# A nanobody against a Streptomyces DUF6415 protein

The target, a DUF6415 family natural product biosynthesis protein from Streptomyces tendae: MRETASLLLAPDAETPSPERLEILHLTLTGMVHVAIPEIEVASGKLPKDDIPRACALACVGEARMRLRLPSGETFEKQLALTTKLARSVRALADHCQTLGCAS

The starting nanobody: EVQLVESGGGLVQPGGSLRLSCAASGRTSGISLMGWFRQAPGKGRELVASIFSRNGSAYYPDSVEGRFTISRDNAKRMVYLQMNSLRAEDTAVYYCAADAYTRSGDRYNYWGQGTQVTVSS

The predicted pose of the binder on its target:
């Protein structure tokens, strides 16, 4: 998860080709879909006022919203959307590590 | 036990900047996650930034991404929130929060008292 997100988020990340951007978008989307239910299961074991739970569920809510956004009509708009997904994947991976997710 | 004290709030014009500080005292070595939350009048409390002690990884929602930066100075036991390009909708009470382990392995959550940020011309 973090490795894939770093392809867009690292300080030295290069802009992908249109073909590589499409692959990245699909890959990051799949990672978000897998991570969300795992985080929700792990969070459900915690008290509702738990701070790690609140942080993790905020990330889940934003990631769900990003999954519903339409594809960008230009390369730049699609790159911006895919970069937002990469930020979600990085955050979800951090929360999985803290919460002890299966993935 | 951990105690959190926020400072740096105030009145600022739109487009301005503020730096919030959160001083942590007590058994701070057990802190695993810190965050800044805000609550506007009549609204629920929302996360604006979080940072993991383990790897220093930070998270921001879209509403503040690119404008706010959380940072941690472990030597000073401080967490900061640099807020740039402030807008009227950023007006809220800002709370520092932490998740920490005790020496017995139990987990406890700690909240500061909050600091008011008002963005108004």
């Amino acid at each position: 998860m973090r490795e894939t997100a770093s392809l867009l988020l690292a300080p030295d990340a290069e802009t992908p080709s249109p073909e590589r951007l499409e692959i990245l978008h699909l890959t990051l989307t799949g990672m978000v879909h897998v991570a969300i239910p795992e985080i929700e299961v792990a969070s459900g074991k915690l008290p509702k006022d738990d701070i790690p739970r609140a942080c993790a569920l905020a990330c889940v809510g934003e990631a769900r919203m990003r999954l519903r956004l339409p594809s960008g009509e230009t390369f730049e708009k699609q790159l911006a959307l895919t970069t937002k997904l990469a930020r979600s994947v990085r955050a979800l991976a951090d929360h999985c590590q803290t919460l002890g997710c299966a993935s | 036990e951990v105690q959190l004290v926020e400072s740096g709030g105030g009145l600022v014009q739109p487009g301005g900047s503020l730096r919030l500080s959160c001083a942590a005292s007590g058994r701070t070595s057990g802190i695993s996650l810190m965050g800044w939350f805000r609550q506007a009048p009549g609204k629920g409390r929302e996360l604006v930034a979080s940072i993991f002690s383990r790897n220093g990884s930070a998270y921001y929602p879209d509403s503040v991404e690119g404008r706010f930066t959380i940072s941690r100075d472990n030597a000073k036991r401080m967490v900061y929130l640099q807020m740039n390009s402030l807008r009227a909708e950023d007006t809220a009470v800002y709370y520092c929060a932490a998740d920490a382990y005790t020496r017995s392995g139990d987990r406890y959550n700690y909240w500061g008292q909050g600091t008011q940020v008002t963005v108004s011309s």

The site is mostly helical. On the target, acidic loop residues D49 and D50 lead into a largely nonpolar stretch from I51 to C59, followed by E62 and R66. Another helical stretch presents A91, D94, H95, Q97 and T98. Numbering is sequential along each chain and follows no antibody scheme.

Nothing here is measured: structures and binding effects alike are computed predictions. Each candidate is compared with the working design, the best so far.

## CDR1 and CDR2 against the helices

What do L to V at position 33 (CDR1) and Y to W at position 59 (CDR2) do?

Result: Predicted affinity is far lower. Binder L33 rests on target P52 and C55, while binder Y59 lies against target C59 and A91 and hydrogen bonds to E62. The candidate has no reliable placement, so neither mutation can be singled out.

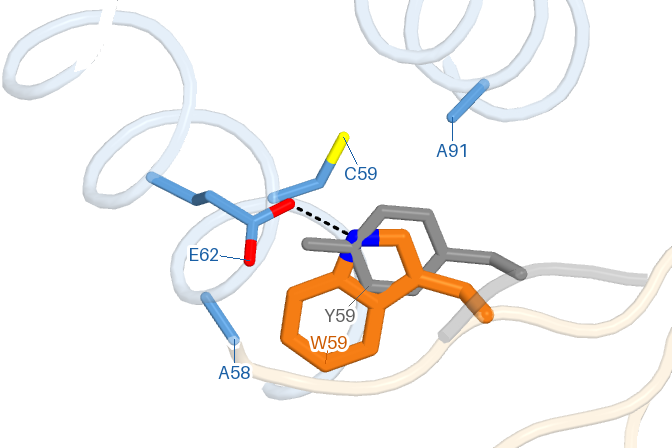
Y to W at position 59 near target A58, C59, E62 and A91, with the old side chain gray, the new one orange and the target's residues blue. These views use one predicted model apiece and draw its polar contacts as dashes; the discussion ignores those that don't recur across predictions.

How about F to M at position 52 (CDR2) with Y to P at position 110 (CDR3)?

Result: The candidate underperforms badly in silico. Binder F52 covers target D94, H95 and T98, whereas binder Y110 only grazes target I51. Methionine gives up a flat ring and proline constrains the backbone, and either might explain the uncertain docking.

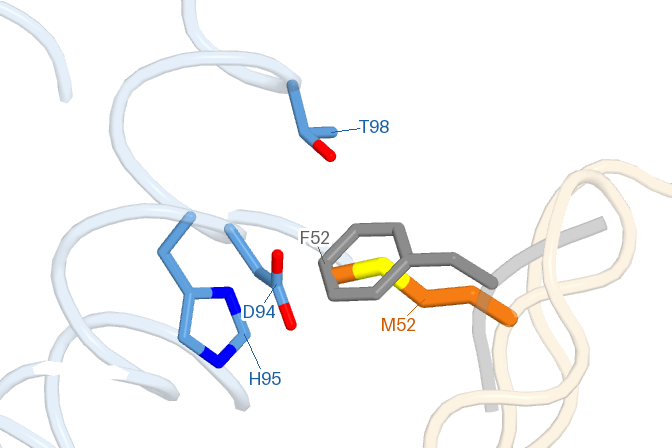
F to M at position 52, with target D94, H95 and T98.

What follows from L to S at position 33, R to F at 54 and A to Y at 58?

Result: The modelled interface deteriorates sharply, with no dependable pose. Serine offers little of leucine's nonpolar surface to target P52 and C55. The other mutations replace an arginine lying on target Q97 and enlarge a residue that just brushes target R90.

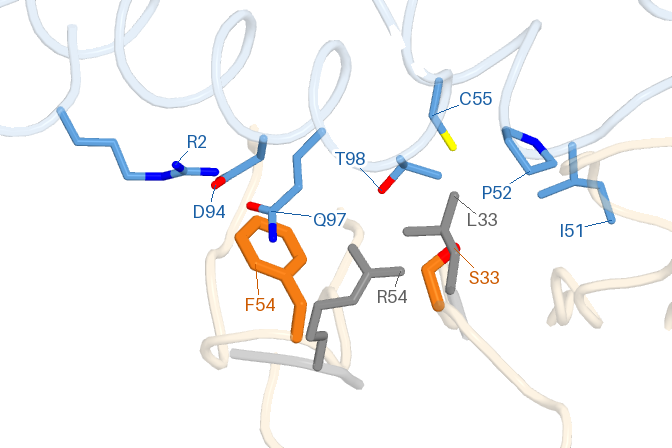
R to F at position 54 and L to S at 33, overlaid on the working design's pose near target P52, C55, D94 and Q97.

## Position 52 and the surrounding loops

What about F to L at position 52 and R to K at 107 (CDR3)?

Result: This pair is predicted to impair binding. Leucine stays hydrophobic but has no ring. Lysine keeps the charge with which binder R107 forms a salt bridge to target D50, but changes its reach and geometry. The resulting pose is too uncertain to interpret.

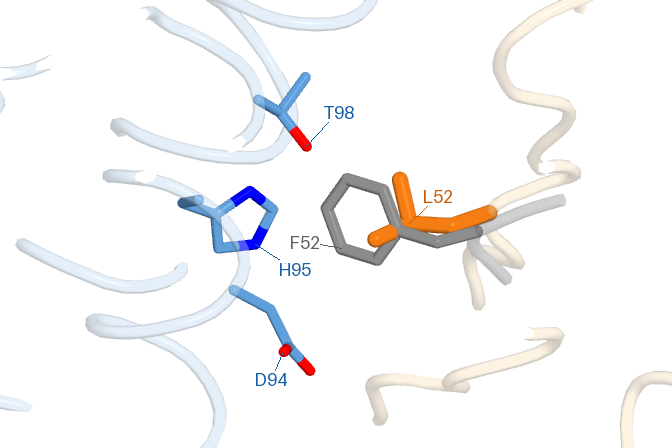
F to L at position 52 beside target D94, H95 and T98.

How do F to R at position 52 and Y to L at 59 fare?

Result: The candidate is far inferior by the score and finds no convincing placement. Both rings lie on target helices, so their loss plausibly removes broad packing surfaces.

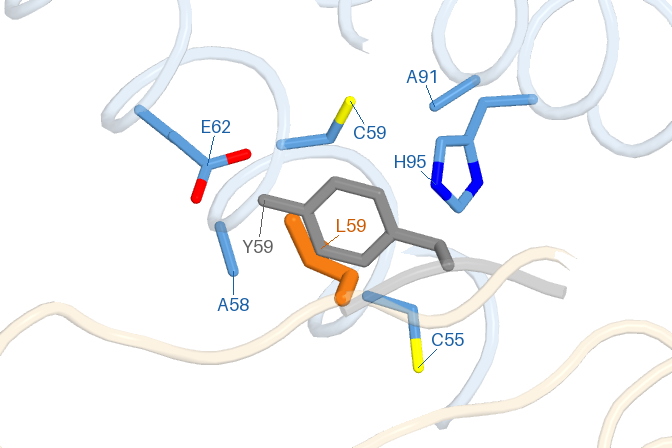
Y to L at position 59, with target C55, A58, C59, E62, A91 and H95.

What happens with L to E at position 33 and F to P at 52?

Result: Predicted affinity drops steeply, and the docking is unresolved. Glutamate would bring a charge to nonpolar target P52 and C55, while proline may distort CDR2.

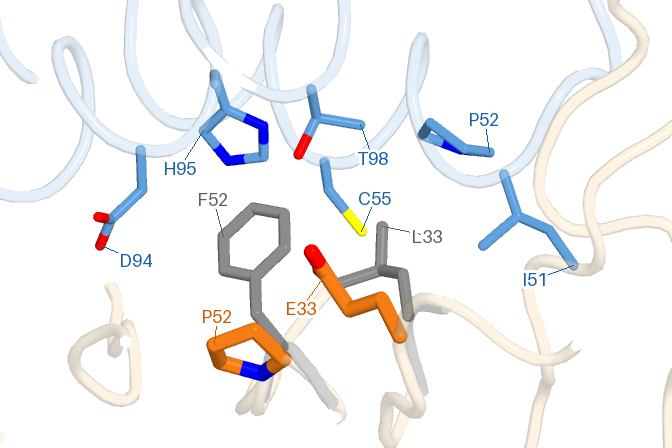
F to P at position 52 and L to E at 33, overlaid on the working design's pose near target P52, C55, D94 and H95.

And F to P at position 52 with A to T at 58?

Result: This too is much inferior by the score, without a trustworthy pose. Binder A58 hardly meets the target, so suspicion falls on the proline, though it is never tested alone.

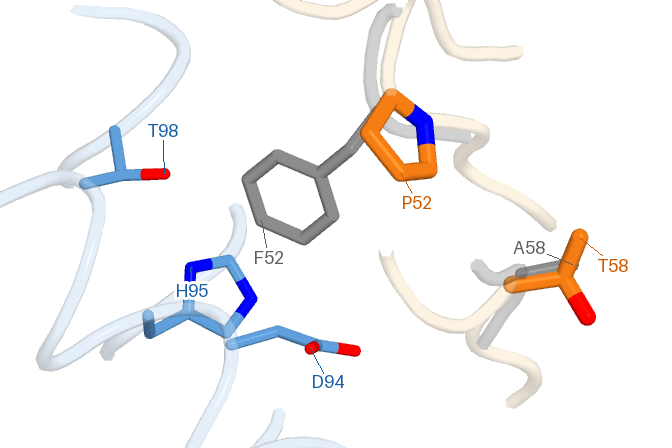
F to P at position 52 and A to T at 58, overlaid on the working design's pose by target D94, H95 and T98.

What comes of F to K at position 52 and R to K at 107?

Result: The modelled interface deteriorates greatly. Lysine at 52 could in principle pair with target D94, but no clear pose emerges. Charge may be a poor substitute for the ring's packing, although the altered partner of target D50 could also matter.

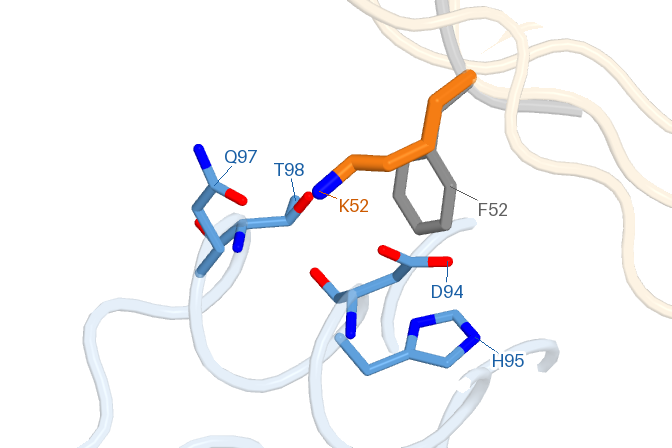
F to K at position 52, overlaid on the working design's pose by target D94, H95, Q97 and T98.

## CDR2 and CDR3 across the site

What do R to V at position 54, S to G at 57 and R to G at 107 do?

Result: They are predicted to impair binding severely, leaving the placement in doubt. The glycines remove the side chains that hydrogen bond to target D94 and pair with target D50, and valine has less reach toward target Q97.

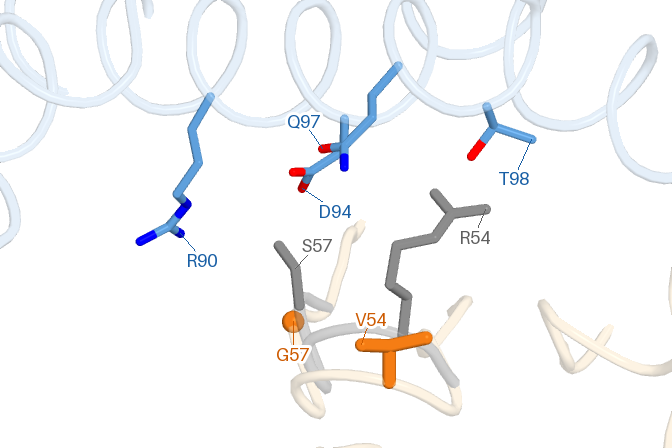
R to V at position 54 and S to G at 57, overlaid on the working design's pose near target R90, D94, Q97 and T98.

How about F to L at position 52 with Y to F at 110?

Result: The candidate underperforms heavily in silico and has no settled pose. Position 110 is peripheral and loses only a hydroxyl, which suggests the ring at 52 is the greater loss.

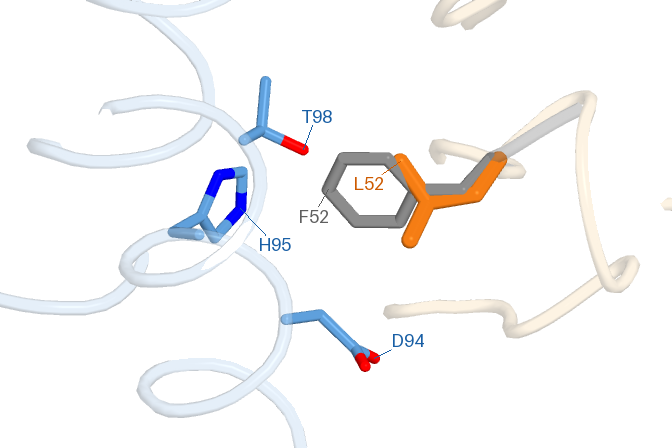
F to L at position 52, overlaid on the working design's pose by target D94, H95 and T98.

What about F to H at position 52, D to Q at 99 and S to D at 104?

Result: Predicted affinity is much lower, with no credible docking. Histidine is a smaller, more polar ring than phenylalanine. Glutamine removes a negative charge near target D50, and binder S104 has no stable contact to lose. Their effects cannot be separated.

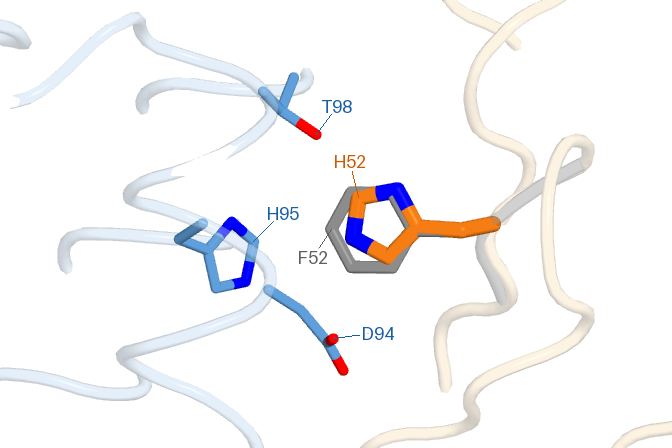
F to H at position 52, overlaid on the working design's pose by target D94, H95 and T98.

How do R to Y at position 54 and Y to W at 59 fare?

Result: The modelled interface improves, and this becomes the working design. Binder Y54 keeps arginine's contact with target Q97 and adds hydrogen bonds to target R2 and D94. Binder W59 loses the hydrogen bond to target E62 but spreads over A58, C59, E62 and A91. The same tryptophan appears in the first candidate, so its partner mutation evidently matters.

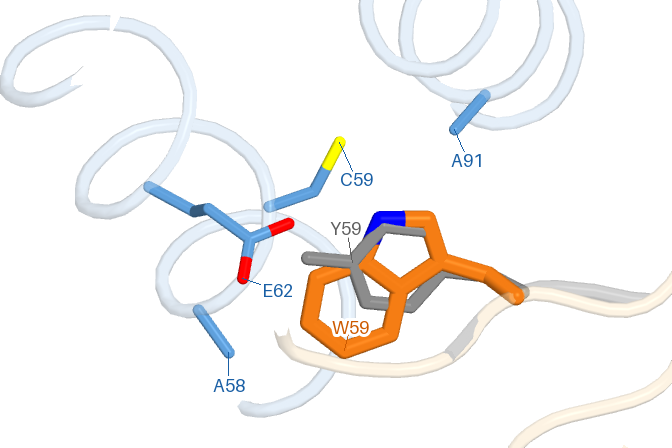
Y to W at position 59, with target A58, C59, E62 and A91.

What follows from M to V at position 34, D to N at 99 and D to G at 106?

Result: The candidate is far superior by the score, and all three mutations carry forward. Binder D99 sits close to the like charge of target D50, whereas N99 hydrogen bonds to it and still rests on P52. Relieved repulsion is a likely explanation, but positions 34 and 106 may contribute despite lacking steady contacts. Elsewhere, binder Y54 gains packing on target D94 and T98, while some packing on target A54 and E62 is lost.

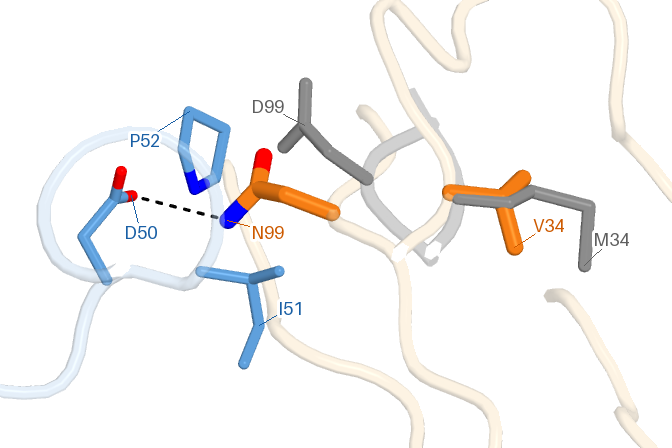
D to N at position 99 and M to V at 34, with target D50, I51 and P52.

## The target's aspartates and the patch beside them

What happens with N to D at position 55 and N to Q at 99?

Result: Predicted affinity is lower. Binder Q99 keeps the contacts with target D50 and P52, but binder D55 replaces a hydrogen bond to target D94 with a nearby like charge. Binder Y54 also loses its bond to D94, so repulsion seems the likelier cause.

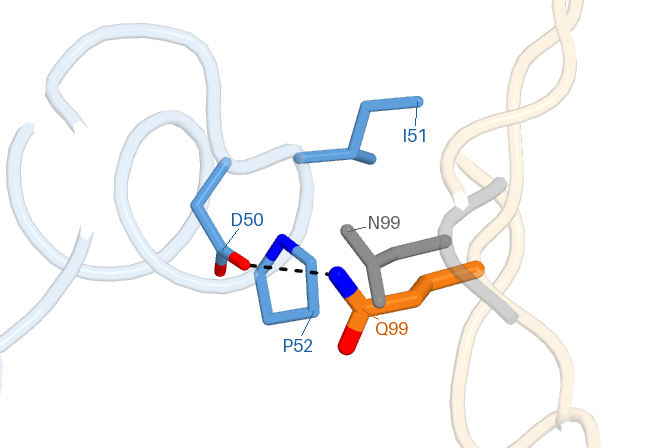
N to Q at position 99 beside target D50, I51 and P52.

What about L to K at position 33 and S to D at 57?

Result: The pair is predicted to impair binding greatly, and no reliable pose remains. Lysine would put a charge against target P52 and C55, and aspartate would face target D94 where serine makes a hydrogen bond.

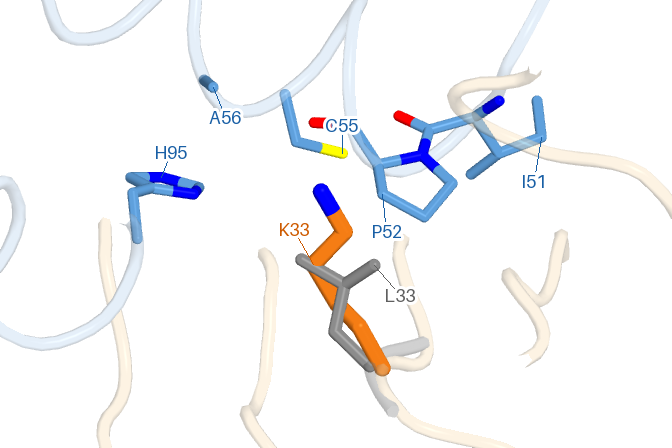
L to K at position 33, overlaid on the working design's pose near target I51, P52, C55, A56 and H95.

How do L to V at position 33 and N to S at 109 fare?

Result: The candidate outperforms in silico and becomes the working design. Binder V33 retains leucine's packing on target P52 and C55. Binder S109 gives up asparagine's bonds to the backbone of target D49 and I51 and its packing on D50, but hydrogen bonds to D49 and stays against I51. Binder F37, L47 and S50 gain contacts with target A54, A58 and C55, respectively, perhaps because smaller side chains allow closer seating. The contacts don't explain why V33 with W59 fares so differently in the first candidate.

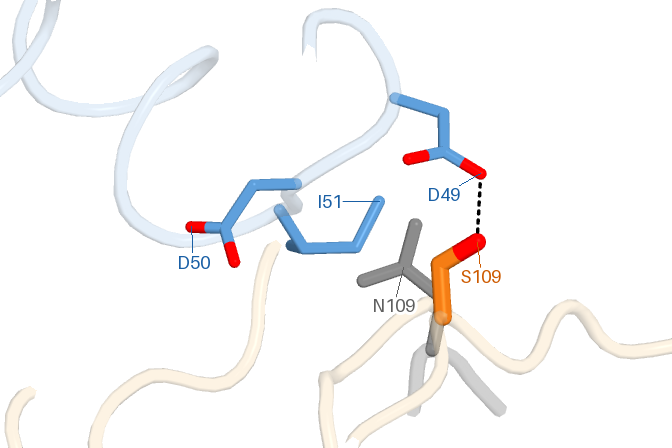
N to S at position 109, with target D49, D50 and I51.

## What this target wants

The best design overall carries V33, V34, Y54, W59, N99, G106 and S109. Its interface is confidently modelled, and its predicted binding is far better than the start's.

Its sequence: EVQLVESGGGLVQPGGSLRLSCAASGRTSGISVVGWFRQAPGKGRELVASIFSYNGSAWYPDSVEGRFTISRDNAKRMVYLQMNSLRAEDTAVYYCAANAYTRSGGRYSYWGQGTQVTVSS

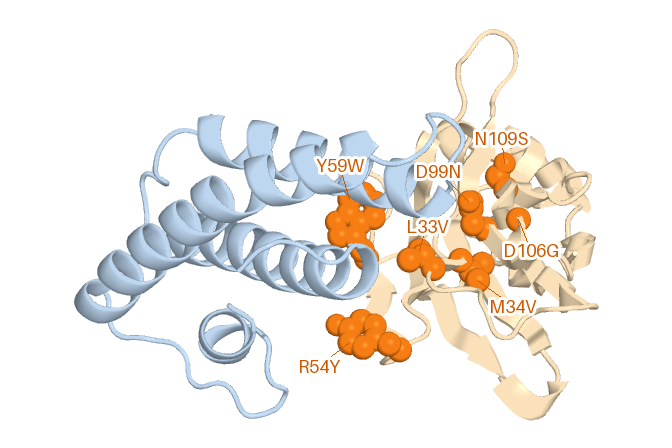
The whole final complex, with the target pale blue, the binder pale orange and side chains that differ from the start as orange spheres.

The predictions favor an aromatic CDR2: F52 over target D94, H95 and T98, Y54 reaching target R2 and D94, and W59 along target A58, C59 and A91. Every candidate replacing F52 does worse, though always alongside other mutations.

Target I51, P52, A54 and C55 appear to want nonpolar partners, supplied by binder V33, F37, L47, A97 and W111. At the target's aspartates, the predictions favor neutral hydrogen bond donors: binder N55 and S57 for D94, N99 for D50 and S109 for D49. Binder R107 keeps a salt bridge to target D50, as framework D62 does to target R66 and K84.

They disfavor acidic side chains facing target D50 or D94, polar or charged residues at binder position 33, and giving up the ring at binder position 52.